# Side-chain edits in a minibinder against DNA-binding protein HU

The target was DNA-binding protein HU from Bacillota.

Target sequence: MANKQELVDSVAKATGLTKKDATASVDAVFASIEEALKNGEKVQLIGFGNFEVRDRAARKGRNPQTGAEIEIPASKVPAFKPGKALKEAVK

Starting binder sequence: SDDDAEVDALVATLAKGYSKDLQKLMKKGMKKVKKAAKKAKKKGTKKAYKKVANTANKSMLKMVKQAKKDGVPKLEIIIMLLMFSIITQILVQ

Here is the predicted structure of the unmutated complex.
């Protein structure tokens, strides 16, 4: 399993940045994606994939304690839709 | 332009340490993306910008297949794709 440190090391290698600057860059990328998704915006990375927010519709459910019918409200779910090249890379 | 030179320098840095065949695919792919991006900026249409993305996608798929053939680890292939995608975005801003 890869972790943040391995990701930072790979970015530093690919860019020639110091590990300090690569760490700051990785942090900024994820913070920027989070901010965009909070605003309902998509983040498109051409050839890699898209980060987006998907809606889940309101539905009926059951209170697991009482068995009573309840309404489960609509919600928003963050999602990542991979591009073809990324799908090929993981085969 | 200044963007073209910046993109060339970034691709050269990214290509270091990979096989000659993979380096060639990266450079060729970026040349095709530059050409499509120049046309898209002239036309200004959604269709022209879609062509940039399709060109990049095709190039990146070739790069993945070559990287797998070269035995490049999966995490490195993923970072390579991410970096190439980011470099491409410079041309379409």

All structures and outcomes reported here were predicted by a model and, though plausible, have not been checked by experiment.

## 1. I77F and L81F

The first mutant carried I77F and L81F in binder helix 4. Ile77 had grazed target Ala89, while Leu81 had rested against target Phe48, Ala85 and Leu86. Predicted binding was much weaker. No reliable binding arrangement emerged, perhaps because one or both aromatic rings were too bulky.

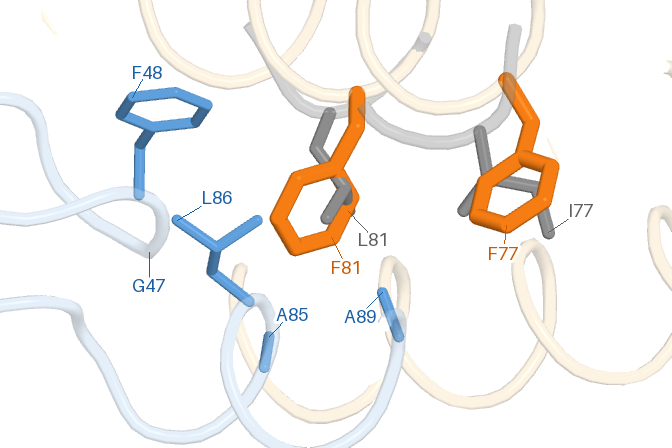
I77F and L81F near target Phe48, Ala85, Leu86 and Ala89, with old side chains gray, new ones orange and target residues blue. The close-ups each come from a single predicted structure, whose polar contacts are dashed; the description keeps to bonds found in a majority of the models.

## 2. L61Q

In helix 3, L61Q replaced a leucine that touched target Glu88. The mutant came out behind in the prediction. Gln61 met target Lys84 and Ala85 instead, while binder Thr13 lost target Thr15 and binder Lys74 lost its hydrogen bond to the target Val90 backbone. These losses may have outweighed a new contact between binder Val92 and target Ile46.

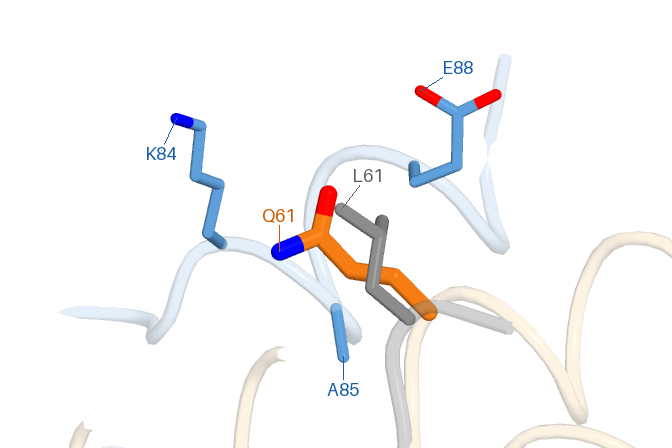
L61Q beside target Lys84, Ala85 and Glu88.

## 3. N57A and S85A

N57A and S85A removed two polar groups. Asn57 in helix 3 had brushed target Gly47, and Ser85 in helix 4 had hydrogen-bonded to the target Ile46 backbone. The pair was computed to be highly unfavorable. The binder could not be placed with confidence, possibly because this target loop needs polar partners for its backbone.

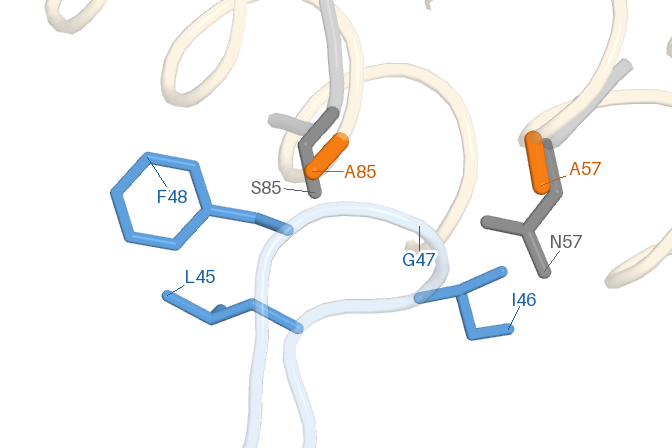
N57A and S85A alongside target Leu45, Ile46, Gly47 and Phe48.

## 4. V64S

V64S put a hydroxyl in helix 3 where valine had contacted target Ala85, Glu88 and Ala89. The modelled interface improved, and this mutant became the parent sequence. Ser64 stayed against Ala85 and Glu88 and hydrogen-bonded to the backbone of Ala85 and Ala89, while binder Lys68 added packing against Glu88. A small polar group probably suited the accessible backbone of this target helix.

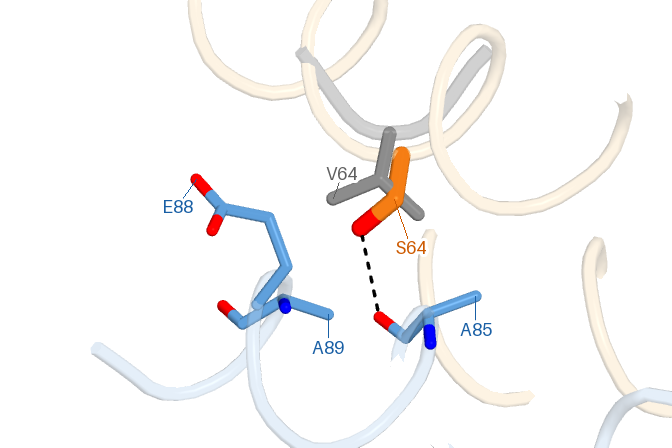
V64S with target Ala85, Glu88 and Ala89.

## 5. I79M and L82G

I79M and L82G altered helix 4, where Ile79 had touched target Leu7, Ser10 and Val11, and Leu82 had met target Phe48. Predicted affinity was far lower. The model yielded no dependable complex. Glycine may have left a cavity and loosened the helix, but its effect could not be separated from that of methionine.

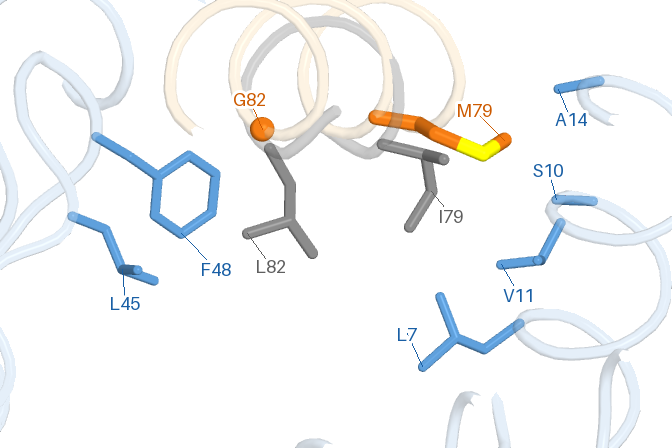
I79M and L82G near target Leu7, Ser10, Val11 and Phe48.

## 6. L81Y

L81Y exchanged the leucine lying against target Phe48 and Ala85 for tyrosine. This mutant fell far behind the parent sequence in the prediction. Its placement on the target was uncertain, suggesting that a rigid ring with a polar tip fitted this hydrophobic site poorly.

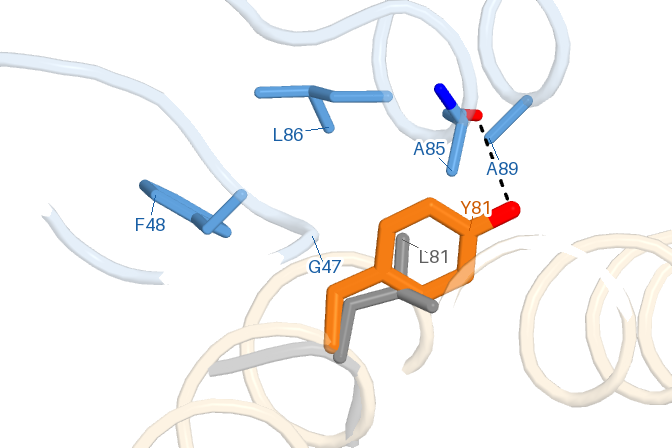
L81Y among target Phe48, Ala85, Leu86 and Ala89.

## 7. I79V

I79V trimmed one carbon from the side chain touching target Leu7, Ser10 and Val11. Predicted binding was stronger, and the edit joined V64S in the parent sequence. Val79 kept Ser10 and Val11, while binder Leu75 took over the contact with Leu7. The shorter side chain may have let helix 4 settle more snugly.

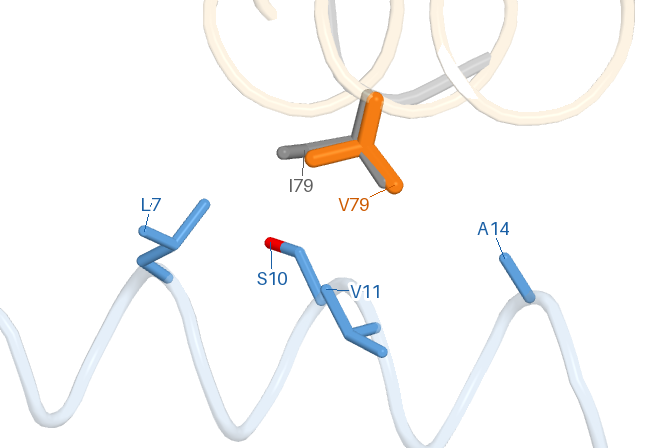
I79V facing target Leu7, Ser10 and Val11.

## 8. K65S and V79I

K65S shortened a helix 3 lysine that leaned on target Glu88, and V79I restored isoleucine where valine had met target Ser10 and Val11. The modelled interface deteriorated sharply. Ser65 scarcely reached Glu88, and Ile79 regained target Leu7 as binder Leu75 lost it. Removing a positive charge near Glu88 may have compounded the reversal at position 79.

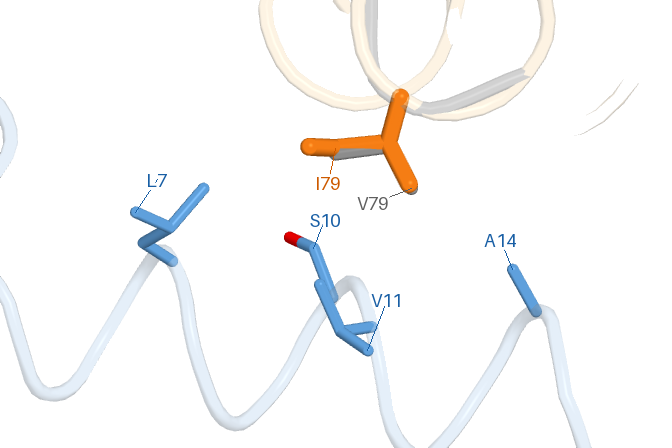
V79I near target Leu7, Ser10 and Val11.

## 9. L82V

L82V shortened a helix 4 side chain that rested on target Phe48. The edit was computed to be strongly unfavorable. Val82 still touched Phe48, so the contacts did not explain the result, although valine's shorter reach and lower helix propensity could have contributed.

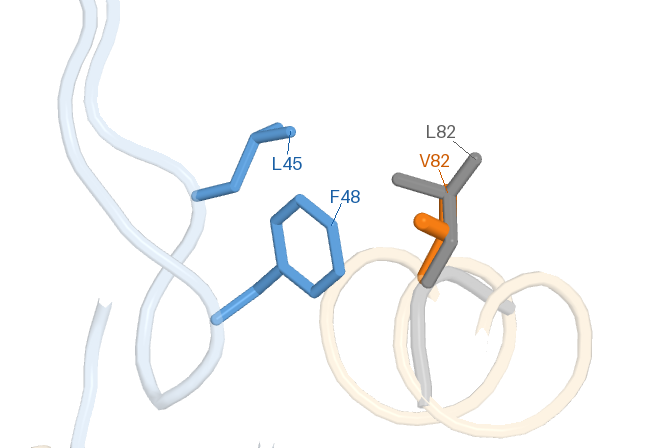
L82V beside target Leu45 and Phe48.

## 10. G17Q and T88V

This mutant combined G17Q in helix 1 with T88V in helix 4. Gly17 had lacked a steady target partner, and Thr88 had contacted target Ile46. Predicted affinity was higher, and both edits entered the parent sequence. Gln17 lay against target Lys13 and Ala14, hydrogen-bonding to the latter's backbone, while Val88 remained on Ile46. The new contacts, a steadier helix 1 or a more hydrophobic partner for Ile46 could each have helped.

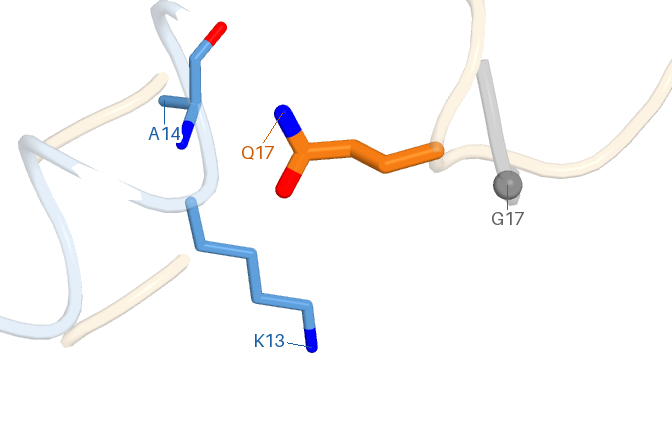
G17Q with target Lys13 and Ala14.

## 11. V79I

V79I, now alone, enlarged the valine touching target Ser10 and Val11. Predicted binding was weaker. Ile79 again reached target Leu7 in place of binder Leu75, and binder Thr13 and Gln17 lost target Thr15 and Lys13, respectively. The extra carbon may have held neighboring residues away from the target helix.

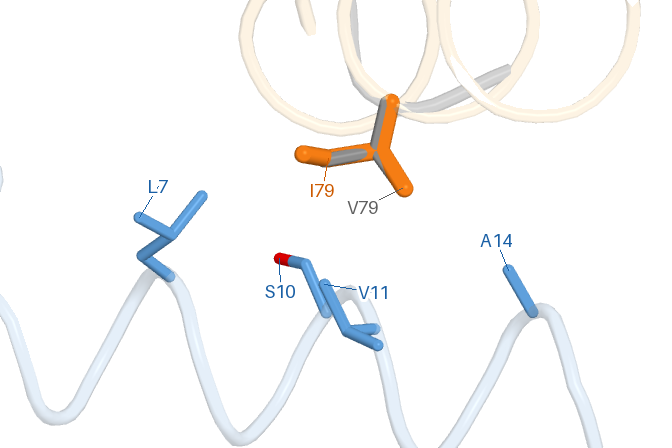
V79I opposite target Leu7, Ser10, Val11 and Ala14.

## 12. A53E and Q89N

A53E in helix 3 was paired with Q89N in helix 4. Ala53 had skimmed target Ile46, and Gln89 had lightly touched target Gln44 and Ile46. Predicted affinity was essentially unchanged, and neither edit was kept. Glu53 hydrogen-bonded to Gln44 and lay against Ile46, whereas Asn89 had no lasting target contact. The effects were presumably small or offsetting.

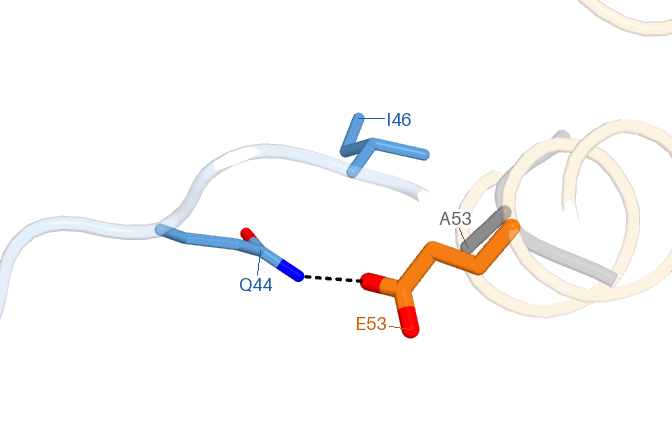
A53E near target Gln44 and Ile46.

## 13. K68R

K68R replaced a helix 3 lysine that touched target Glu88 and Ala89, forming both a salt bridge and a backbone hydrogen bond with Glu88. The mutant came out about level in the prediction and was set aside. Arg68 kept the salt bridge and reached target Lys91, but the hydrogen bond disappeared, as did binder Gln17's contact with target Lys13. Preserving the charge may have been sufficient.

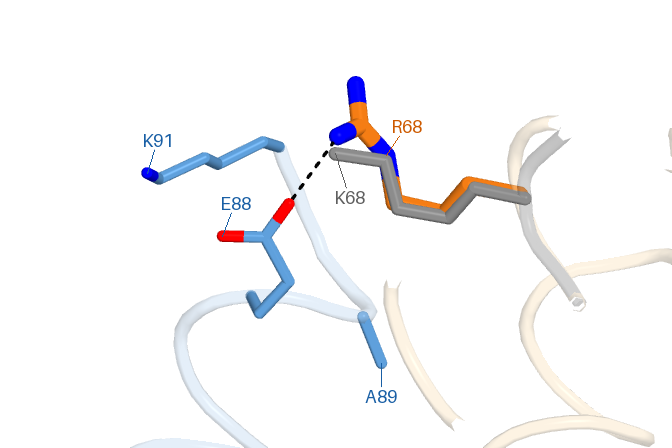
K68R alongside target Glu88, Ala89 and Lys91.

## 14. L14I and L81M

L14I changed a helix 1 leucine on target Ala14, and L81M changed the leucine against target Phe48, Ala85 and Leu86. Predicted affinity was much lower. Ile14 only grazed Ala14, and Met81 traded Phe48 for target Ala89. Binder Asn57 and Ser64 lost hydrogen bonds to the backbone of target Gly47 and Ala85, although binder Met83 and Ser85 gained contacts with target Ala14 and Leu45. Either edit might have shifted the binder's seating.

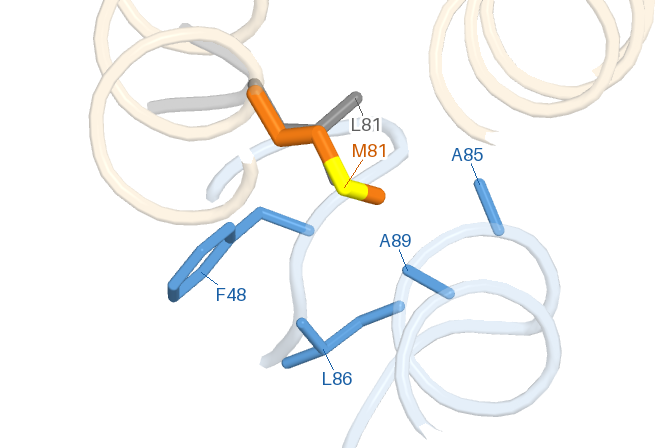
L81M among target Phe48, Ala85, Leu86 and Ala89.

## 15. T13I

In helix 1, T13I replaced the threonine touching target Thr15. Predicted binding hardly changed, so the parent sequence stood. Ile13 maintained that contact, while binder Gln17 lost target Lys13. The binder threonine's hydroxyl therefore seemed dispensable.

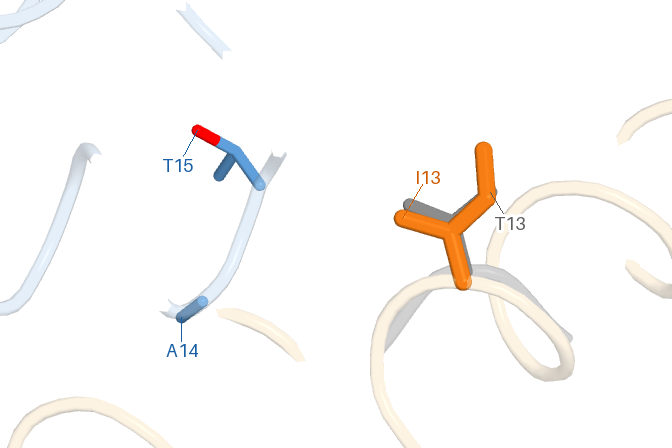
T13I beside target Ala14 and Thr15.

## 16. L81F and M83R

L81F and M83R both lay in helix 4. Leu81 had nestled against target Phe48, Ala85 and Leu86, and Met83 had brushed target Ala14 and Thr15. The prediction put this mutant far behind. No trustworthy complex was obtained, consistent with the earlier aromatic edits at position 81, though the arginine may also have contributed.

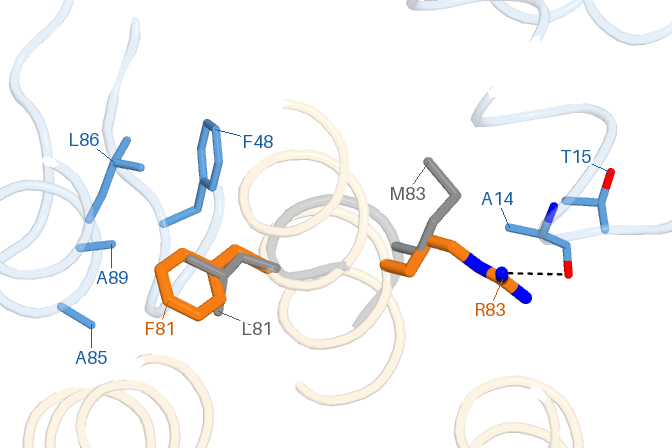
L81F and M83R with target Ala14, Thr15, Phe48, Ala85 and Leu86.

## 17. A56W

A56W placed tryptophan in helix 3, where alanine had just reached target Ile46. The edit was computed to be unfavorable. Trp56 lay against Ile46 and hydrogen-bonded to its backbone, and binder Ser85 gained contacts with target Leu45 and Phe48. However, binder Val88, Thr13 and Gln17 lost target Ile46, Thr15 and Lys13, respectively, suggesting that the large ring disturbed existing packing.

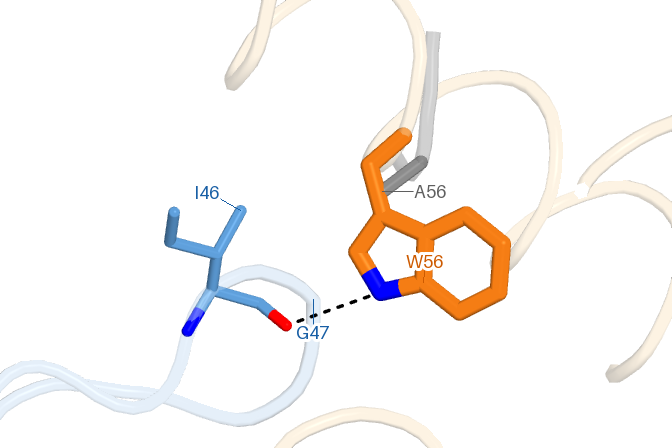
A56W next to target Ile46 and Gly47.

## 18. A53E

A53E alone replaced the alanine that skimmed target Ile46. Predicted affinity stayed about the same, and the edit was not retained. Glu53 again touched Ile46 and hydrogen-bonded to target Gln44, a bond that perhaps only repaid the cost of displacing water.

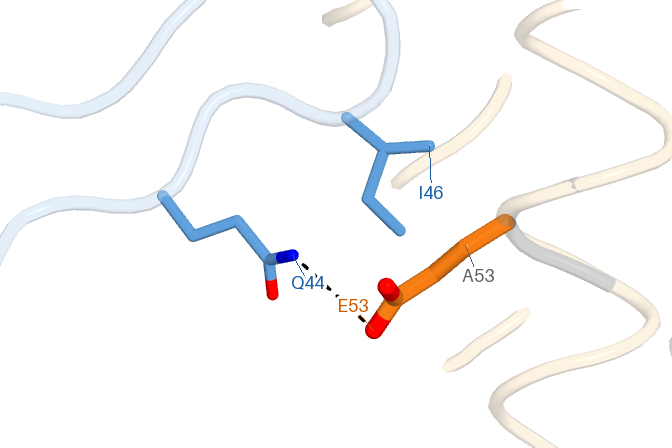
A53E with target Gln44 and Ile46.

## 19. Q17S

Q17S shortened the glutamine that touched target Lys13 and Ala14 and bonded to the Ala14 backbone. The edit was computed to be roughly neutral and was not adopted. Ser17 made only faint contact with either residue. The gain in mutant 10 may therefore have come from replacing glycine, or from T88V, more than from glutamine's particular contacts.

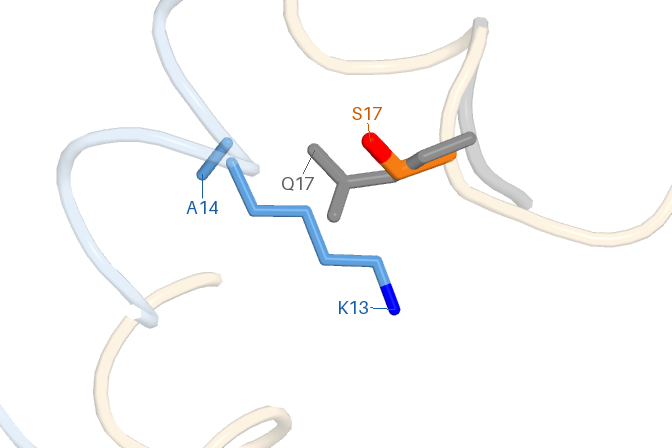
Q17S near target Lys13 and Ala14.

## The resulting design and what the predictions favored

The best design carried G17Q, V64S, I79V and T88V. It came out far ahead of the starting binder in the prediction, with a confidently modelled interface.

Final binder sequence: SDDDAEVDALVATLAKQYSKDLQKLMKKGMKKVKKAAKKAKKKGTKKAYKKVANTANKSMLKMSKQAKKDGVPKLEIIVMLLMFSIIVQILVQ

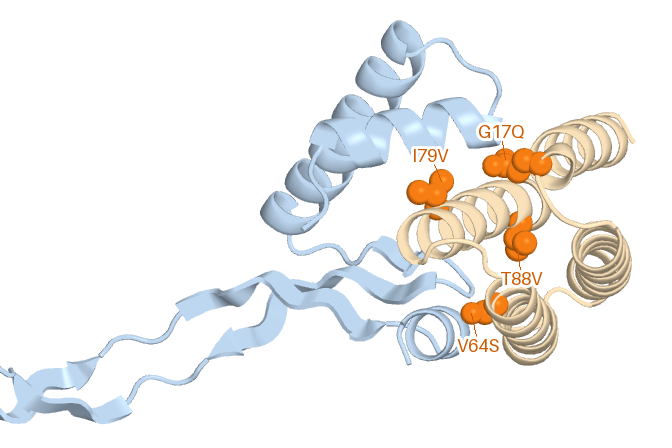
The whole final complex, with the target pale blue, the binder pale orange and side chains that differ from the start as orange spheres.

The predictions favored aliphatic side chains of closely matched size on binder helix 4. Ile78, Leu81 and Leu82 gathered around target Phe48, and Val88 met target Ile46. Valine was preferred to isoleucine at position 79, apparently leaving room for binder Leu75 on target Leu7.

Around this core, the favored design offered small polar groups to the target backbone: Ser64 to Ala85 and Ala89, Asn57 to Gly47, and Ser85 to Leu45 and Ile46. Binder Lys65 and Lys68 supplied positive charge near target Glu88, with arginine about as suitable at 68. Binder positions 13, 17 and 53 tolerated the alternatives tried.

The predictions argued against aromatic rings at binder position 81, shorter residues at 82, glutamine at 61, tryptophan at 56, and removing the polar groups at 57 and 85 together. Added contacts did not reliably raise predicted affinity, particularly when existing ones were lost in exchange.